# A nanobody on the helical face of a DUF2383 protein

The binder covers a largely helical surface on a DUF2383 domain-containing protein from Pseudomonadaceae. This surface runs from a cluster of charged and polar side chains, across a small alanine and valine patch, to an adjoining loop. All structures here, and all gains and losses in binding, are computational estimates rather than measurements.

Target sequence: MSQKTEQLNELIAIIRDGQRFYEHAHDEIKDERLQALFRDMAQAKHQVIQALAVKVAANHEAPASSGTLMGKLRQAYADARATLSSDEEATYIAQLEDAEDRILEAFEDAMESAQPDVRALLAVEMPKVRACHQRMRELKKA

Starting nanobody (VHH): EVQLVESGGGVVQPGGSLRLSCVASRIIYPLSIMAWYRQTPGNQRDWLATIISETNTKYADSVKGRFTVSRDNAKNTVYLQMNSLRPEDTALYYCRDLVDDYWGQGTLVTVSS

Here is the predicted structure of the unmutated complex.
């Protein structure tokens, strides 16, 4: 597996954790406006994954299809807190904003170390990543 | 969950042609990166072709020039056009969604004289 593919697949896995968190939160939340938002966010994450996966597939390598082990732990933790919390929506929003922080940080770290062609790809996708992060940060403050 | 269904397999003489179809249903996200594989008994699945976009395709050397992968996004369908078929092309043919890692059930192609 090439260095570029390893870097992209690590990033894909982190983003997929976020996608799966949004999908889970969408299924658990009753507020229809939040359901729509979380669906849109999951779609945005999947679109970023697909853009990165194009680069992986161009080298005849398989893009990562699973998340990290940390993602599975976070999902289980969020489920347990939602069961015990009187403010389920705030709990999911806080956890999803944390996931957006990690995604943004991973993107920024990858931009610093990437070769020029990967950096250009990440730069094209960065506005979407920043917009998702900002949206959830604003939601958390409200 | 996503379901991929291959069709178009059958029996054909050497030098003949077949077109395989792979139809996706129950999709949540638009199809993006799709691939075709084949498998003979007792062997691992061999990669044949990948379609990244209508204009971005890749092929294994063993099928380059004879097989063409294409897609119809409106129908959520990927095709494999197989020309100049040889007995060694006899196999179970699978399509795969590379991003979300779904496989079809396979369609059997038999090339016999």
């Amino acid at each position: 597996m090439s260095q570029k593919t390893e870097q992209l697949n690590e990033l894909i896995a982190i983003i997929r954790d976020g996608q799966r968190f949004y999908e889970h939160a969408h299924d658990e939340i009753k507020d229809e406006r939040l359901q729509a938002l979380f669906r849109d966010m999951a779609q945005a994450k999947h679109q970023v994954i697909q853009a990165l996966a194009v680069k992986v597939a161009a080298n005849h390598e398989a893009p990562a299809s699973s998340g990290t082990l940390m993602g599975k732990l976070r999902q289980a933790y969020a489920d347990a807190r939602a069961t015990l919390s009187s403010d389920e929506e705030a709990t999911y929003i806080a956890q999803l904003e944390d996931a957006e922080d990690r995604i943004l940080e991973a993107f920024e770290d990858a931009m610093e170390s990437a070769q020029p062609d990967v950096r250009a790809l990440l730069a094209v996708e960065m506005p979407k990543v920043r917009a998702c992060h900002q949206r959830m940060r604003e939601l958390k403050k409200a | 969950e996503v379901q991929l269904v291959e069709s178009g397999g059958g029996v054909v003489q050497p030098g003949g042609s077949l077109r395989l179809s792979c139809v996706a249903s129950r999709i949540i996200y638009p199809l993006s990166i799709m691939a075709w594989y084949r498998q003979t008994p007792g062997n691992q699945r061999d990669w044949l072709a990948t379609i990244i976009s209508e204009t971005n395709t890749k092929y294994a050397d063993s099928v380059k020039g004879r097989f063409t992968v294409s897609r119809d996004n409106a129908k959520n369908t990927v095709y494999l056009q197989m020309n100049s078929l040889r007995p060694e092309d006899t196999a179970l043919y699978y399509c795969r969604d590379l991003v979300d890692d779904y496989w079809g059930q396979g369609t059997l192609v038999t090339v016999s004289s």

Numbering is sequential along each chain and follows no antibody scheme. Each mutant is built from and compared with the reference, the best design so far, which is initially the starting nanobody. All replacements are in the binder.

## CDR1 against the helices

Ile33 to Phe may render the binder far less potent than the reference, according to the prediction. In the reference, Ile33 rests on the target's nonpolar patch of Ala53, Val54 and Ala57. The mutant has no reliable bound pose. Phenylalanine is also hydrophobic, so the likely difficulty is fitting a larger, flat ring against these small side chains.

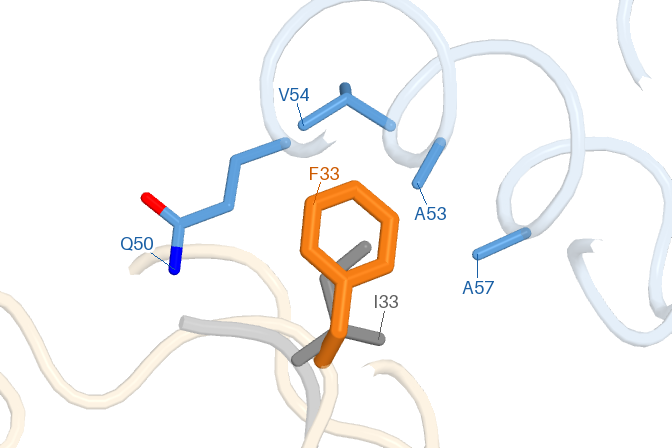
Ile33 to Phe overlaid on the reference pose, with the old side chain gray, the new one orange, and target Gln50, Ala53, Val54 and Ala57 blue. Only one of the repeated predictions is pictured each time, with dashes for its possible hydrogen bonds; some don't hold up in repeat predictions, and the text doesn't count them.

Relative to the reference, Tyr29 to Phe makes the predicted interaction much weaker. Tyr29 lies against target Gln19, Gln43 and His46 and forms a hydrogen bond with Glu23. Phenylalanine keeps the ring and lacks only the hydroxyl, yet the mutant cannot be placed with confidence. This suggests that the bond to Glu23 matters.

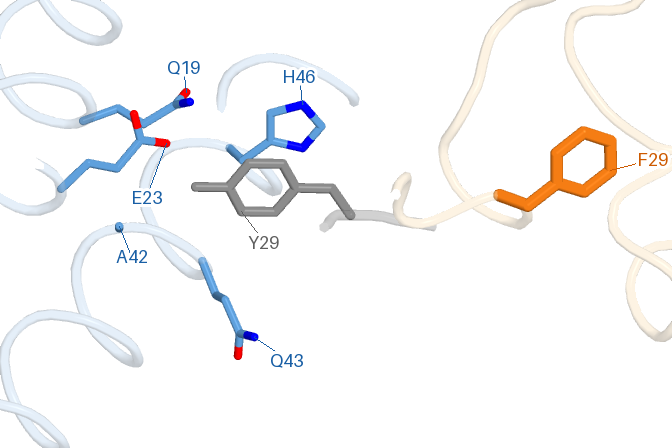
Tyr29 to Phe overlaid on the reference pose, among target Gln19, Glu23, Gln43 and His46.

If Tyr29 to Phe, Ser32 to Asn and Ile33 to Met are applied together, binding is expected to fall sharply. The replacements remove the tyrosine hydroxyl, enlarge the residue touching target Gln50, and put a flexible chain at the nonpolar patch. No dependable pose emerges. Phe29 alone already fares poorly, so the other two cannot be judged separately.

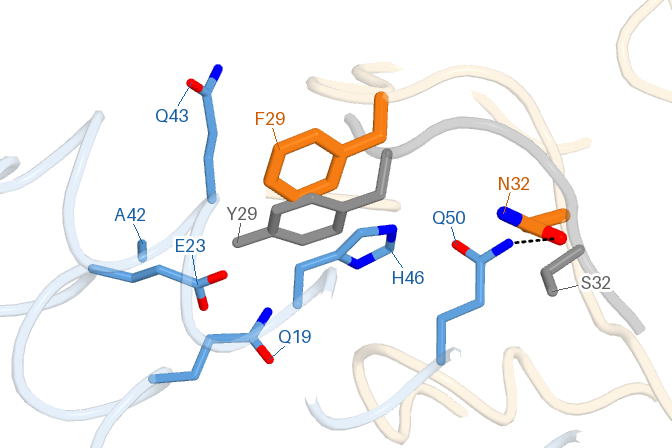
Tyr29 to Phe and Ser32 to Asn, with target Glu23, Gln43, His46 and Gln50.

## CDR3 and CDR1 around the target's His46

Taken on its own, Asp100 to Leu appears to strongly disfavor modelled binding. Asp100, in CDR3, forms a salt bridge with target Arg16 and a hydrogen bond with His46. Leucine has a similar branched outline, but its side chain can make neither interaction, which plausibly explains why the mutant has no convincing pose.

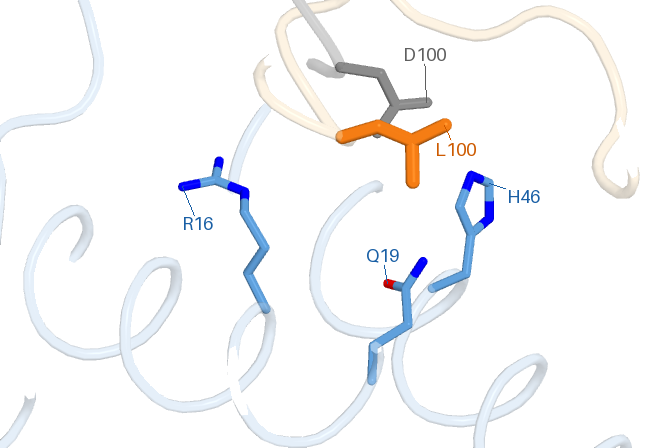
Asp100 to Leu beside target Arg16, Gln19 and His46.

My read on the prediction for Tyr29 to Val, Pro30 to Leu and Ile33 to Thr is a large loss in affinity. Valine cannot reproduce the bond to target Glu23, and threonine brings a hydroxyl to the nonpolar patch. Pro30 only grazes target Gln50, though it may shape the loop. The mutant's placement is uncertain, and no single replacement can take the blame.

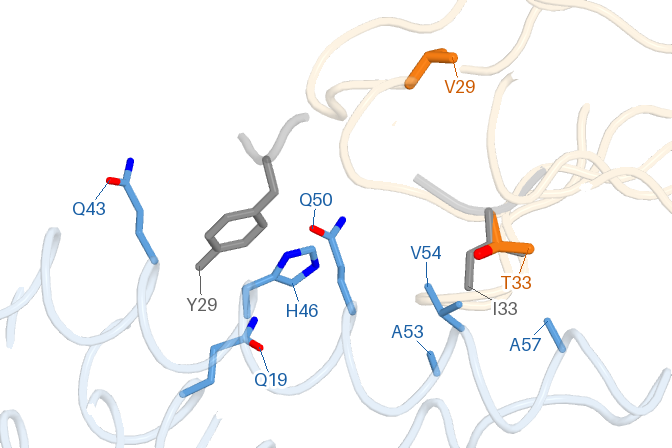
Ile33 to Thr and Tyr29 to Val overlaid on the reference pose, near target Gln43, His46, Ala53, Val54 and Ala57.

Ser32 to Tyr with Leu98 to Ser may render the binder less potent in the model. Tyr32 keeps the contact with target Gln50 and also reaches Val54. Ser98, however, gives up leucine's packing against target Pro63 and only brushes Arg16. Elsewhere, binder Tyr29 loses its bond to Glu23, and binder Ile52 leaves Val54. These losses suggest a shift in how the binder sits, which either replacement could cause.

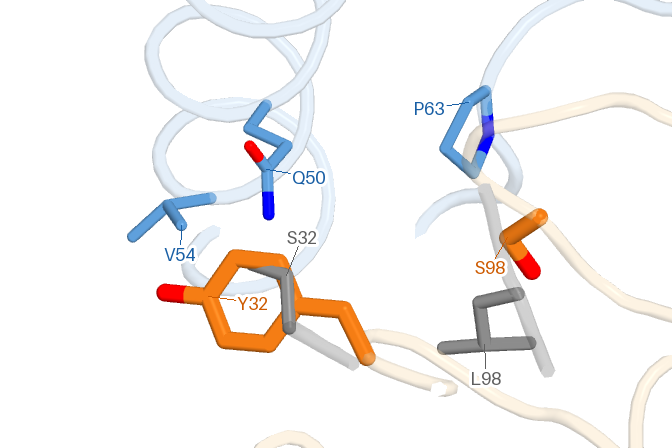
Ser32 to Tyr and Leu98 to Ser, with target Gln50, Val54 and Pro63.

Compared with the reference, Tyr29 to Gln makes the computed interaction far weaker. Glutamine can donate a hydrogen bond, but it lacks the ring that lies against target Gln19, Gln43 and His46, and it may not reach Glu23. No trustworthy pose results, so polarity alone seems insufficient here.

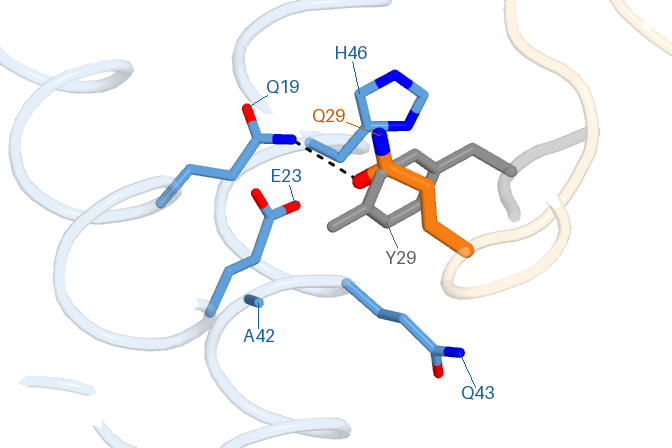
Tyr29 to Gln among target Gln19, Glu23, Gln43 and His46.

If Val99 to Ile is applied, predicted binding drops steeply. Val99 sits against target His46 and Gln50 while its backbone forms a hydrogen bond with Arg16. Isoleucine adds just one methylene group, yet leaves the complex poorly defined. The space is probably tight, and extra bulk may displace that backbone.

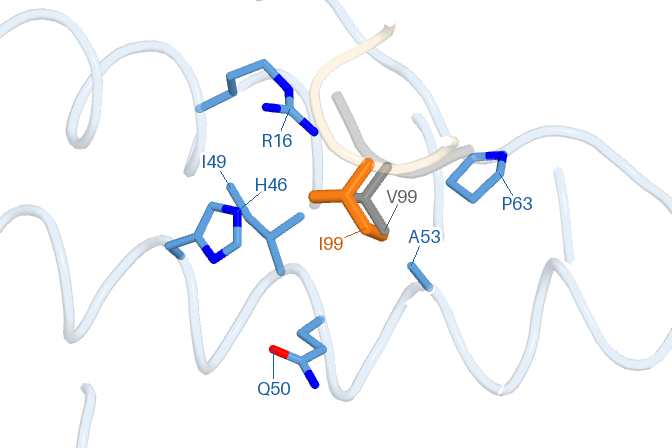
Val99 to Ile with target Arg16, His46, Ile49 and Gln50.

By itself, Tyr29 to Glu appears to weigh heavily against computed binding. It removes the aromatic ring and puts a negative charge where the reference donates a hydrogen bond to target Glu23. Repulsion is possible, but there is no reliable pose to show it, and neutral replacements here also fare badly.

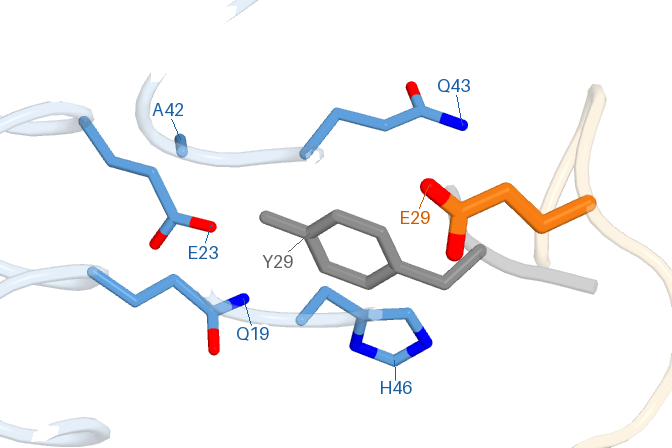
Tyr29 to Glu near target Gln19, Glu23, Ala42, Gln43 and His46.

For Tyr29 to Asn with Val99 to Ile, I read the prediction as a large loss in affinity. Asparagine is probably too short to span tyrosine's distance to target Glu23, and Ile99 is already unfavorable alone. The pair yields no settled binding mode, leaving asparagine's share unknown.

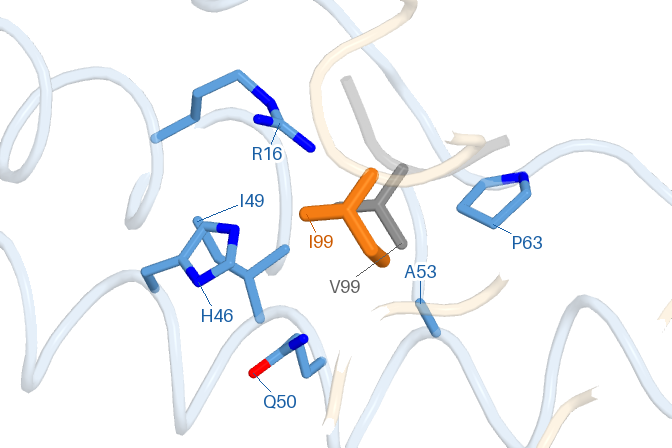
Val99 to Ile in the double mutant, beside target Arg16, His46, Ile49 and Gln50.

Tyr29 to Phe with Pro30 to Val is predicted to render the binder far less potent. The hydroxyl facing target Glu23 is again missing, and the mutant's position is unresolved. Any backbone freedom gained by removing the proline near target Gln50 does not appear to compensate.

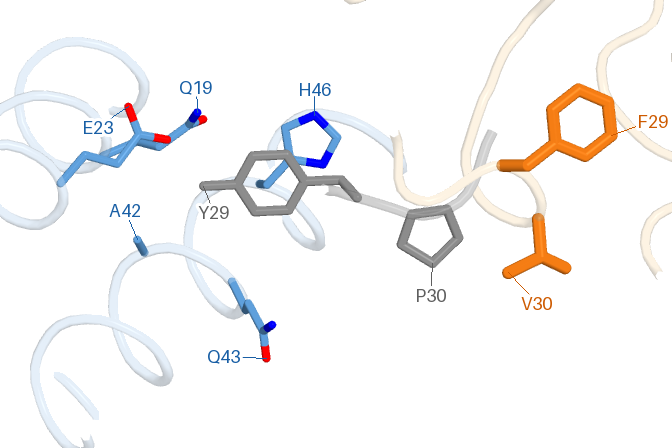
Tyr29 to Phe and Pro30 to Val overlaid on the reference pose, with target Gln19, Glu23, Gln43 and His46.

## CDR3 and CDR2 along the target's loop

Relative to the reference, still the starting nanobody, Asp101 to Gly makes the predicted interaction stronger. Asp101 leans on target Ser65, whereas glycine hardly reaches it, so the contacts do not explain the gain. Glycine may let CDR3 relax, or spare the cost of stripping water from a carboxylate. This mutant becomes the reference.

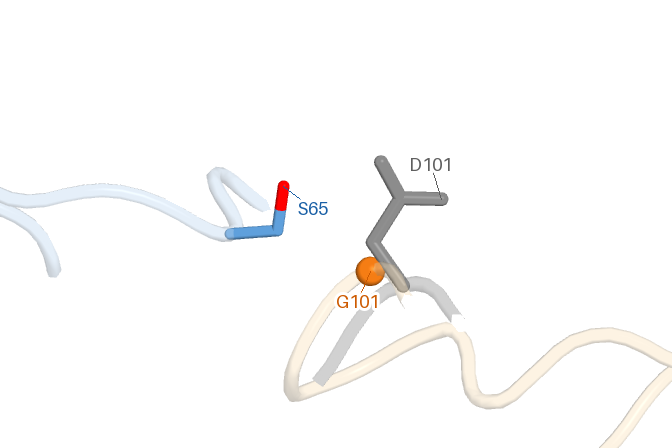
Asp101 to Gly next to target Ser65.

If Asn56 to Gln and Lys58 to Asn are added, binding is expected to go up. Position 56 has no persistent target contact before or after. Lys58 rests against target His60, and Asn58 keeps that packing while adding hydrogen bonds to His60 and the backbone of Ala57. A short amide plausibly suits this end of the helix, although neither replacement is tested alone. Both carry forward with Gly101.

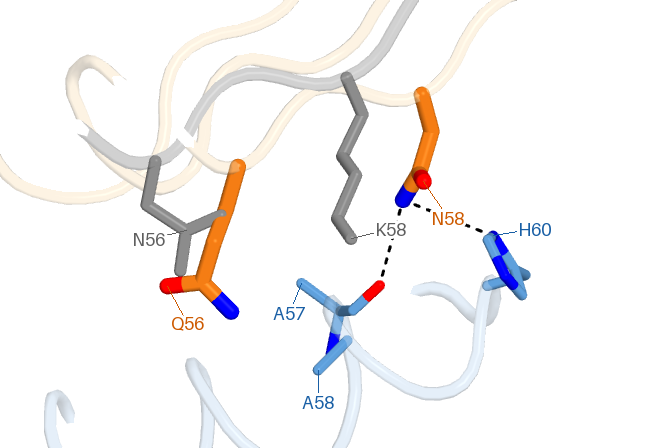
Lys58 to Asn and Asn56 to Gln, with target Ala57, Ala58 and His60.

## The helical face from Arg16 to Val54

Taken together, Ile28 to Lys, Pro30 to Tyr and Ser32 to Ile appear to favor modelled binding. Ile28 has no lasting target contact, whereas Lys28 forms a salt bridge with target Glu23. Ile32 retains serine's contact with target Gln50 and extends to the nonpolar Val54. In the current reference, the backbone of Pro30 forms a hydrogen bond with Gln50, and Tyr30 preserves it. Binder Tyr29 loses its packing against Gln19. The new charge pair and hydrophobic contact may outweigh that loss, but the credit belongs to the whole set, which enters the reference.

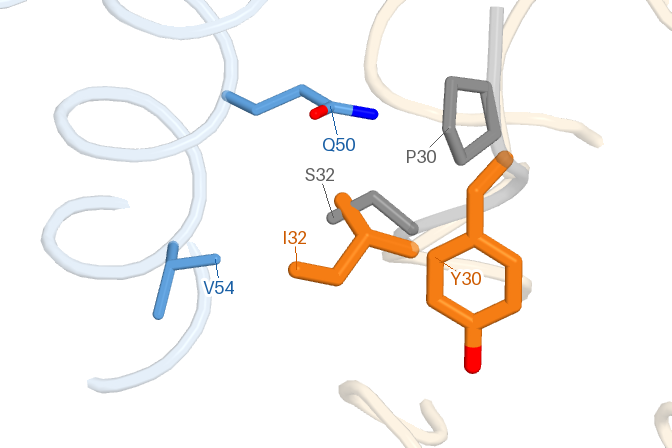
Ser32 to Ile and Pro30 to Tyr beside target Gln50 and Val54.

Against this updated reference, Asp100 to Leu makes the computed interaction much weaker. Asp100 still pairs with target Arg16 and bonds to His46, and leucine again leaves no credible pose. The gains elsewhere do not seem to make this polar anchor dispensable.

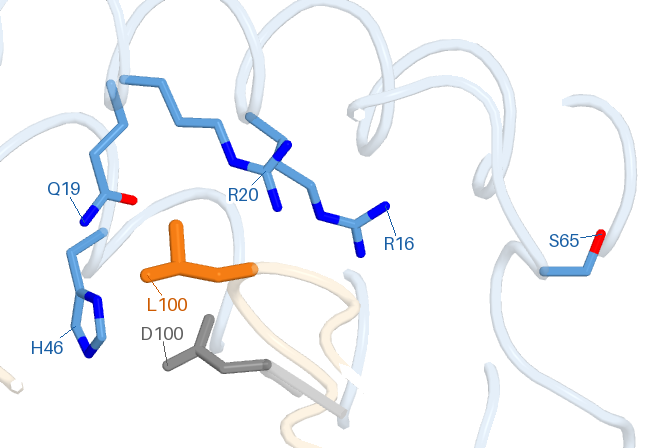
Asp100 to Leu with target Arg16, Gln19, Arg20, His46 and Ser65.

My read on Ile32 to Leu, Arg96 to Ala and Val99 to Asn is a large predicted loss in affinity. Leucine changes the branching against target Gln50 and Val54. Alanine removes a long, charged side chain that only skims target Ser65. Asparagine puts a polar group where valine meets Gln50, at the residue whose backbone holds Arg16. With no secure pose, these effects cannot be separated.

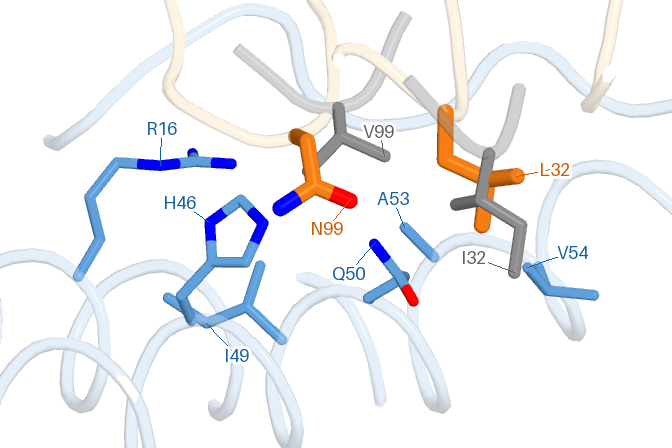
Val99 to Asn and Ile32 to Leu, with target Arg16, His46, Gln50 and Val54.

Tyr29 to His with Asp100 to Asn may, by the computed estimate, render the binder far less potent. Histidine offers a polar ring but has less reach toward target Glu23. Asparagine keeps aspartate's shape but lacks the charge that pairs with target Arg16. The mutant cannot be positioned reliably, and either replacement or both could be responsible.

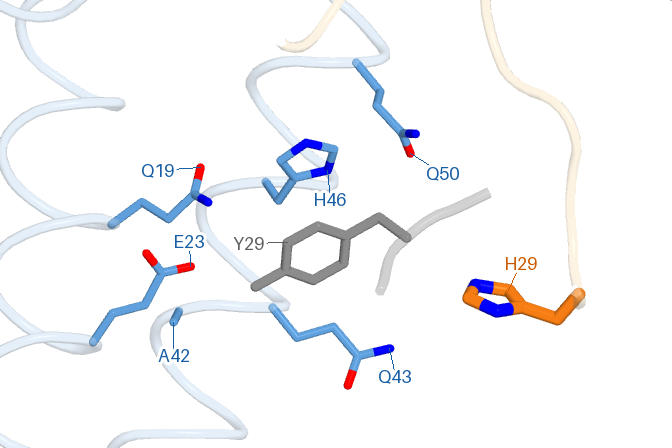
Tyr29 to His overlaid on the reference pose, among target Gln19, Glu23, Gln43, His46 and Gln50.

## The whole interface

The best design carries Ile28 to Lys, Pro30 to Tyr, Ser32 to Ile, Asn56 to Gln, Lys58 to Asn and Asp101 to Gly. It is predicted to bind far better than the starting nanobody, and its interface is modelled with confidence.

Final sequence: EVQLVESGGGVVQPGGSLRLSCVASRIKYYLIIMAWYRQTPGNQRDWLATIISETQTNYADSVKGRFTVSRDNAKNTVYLQMNSLRPEDTALYYCRDLVDGYWGQGTLVTVSS

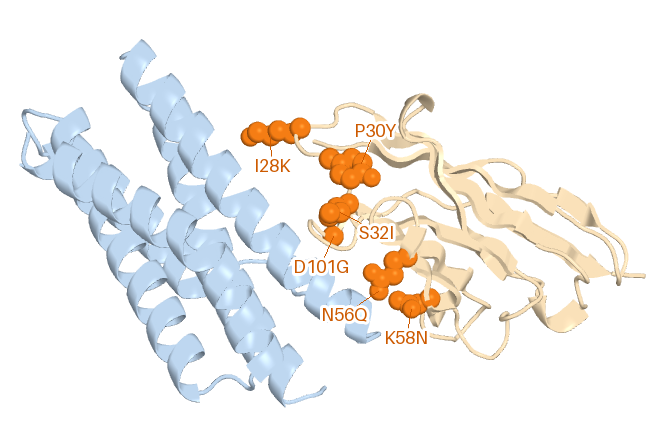
The final complex, with the target pale blue, the binder pale orange, and side chains that differ from the start as orange spheres.

The predictions favor a binder that keeps Tyr29 bonded to target Glu23, with its ring against Gln43 and His46, and Asp100 engaged with target Arg16 and His46. They favor a compact Val99 against target Gln50, with its backbone bonded to Arg16. Aliphatic side chains suit the nonpolar patch around target Val54, which binder Ile32, Ile33 and Ile52 cover, while Leu98 rests on target Pro63.

At the edges, the predictions favor Gly101 and, with support only from combined replacements, Lys28 near target Glu23 and Asn58 beside target His60. In the final model Asn58 retains only its packing, so its hydrogen bonds are doubtful.

The clearest things to avoid are removing the ring or hydroxyl of Tyr29, trading the carboxylate of Asp100 for a hydrophobic group, and adding bulk as Phe33 or Ile99 does. At these binder positions, even a replacement of similar shape or chemistry can bring a large predicted loss in binding.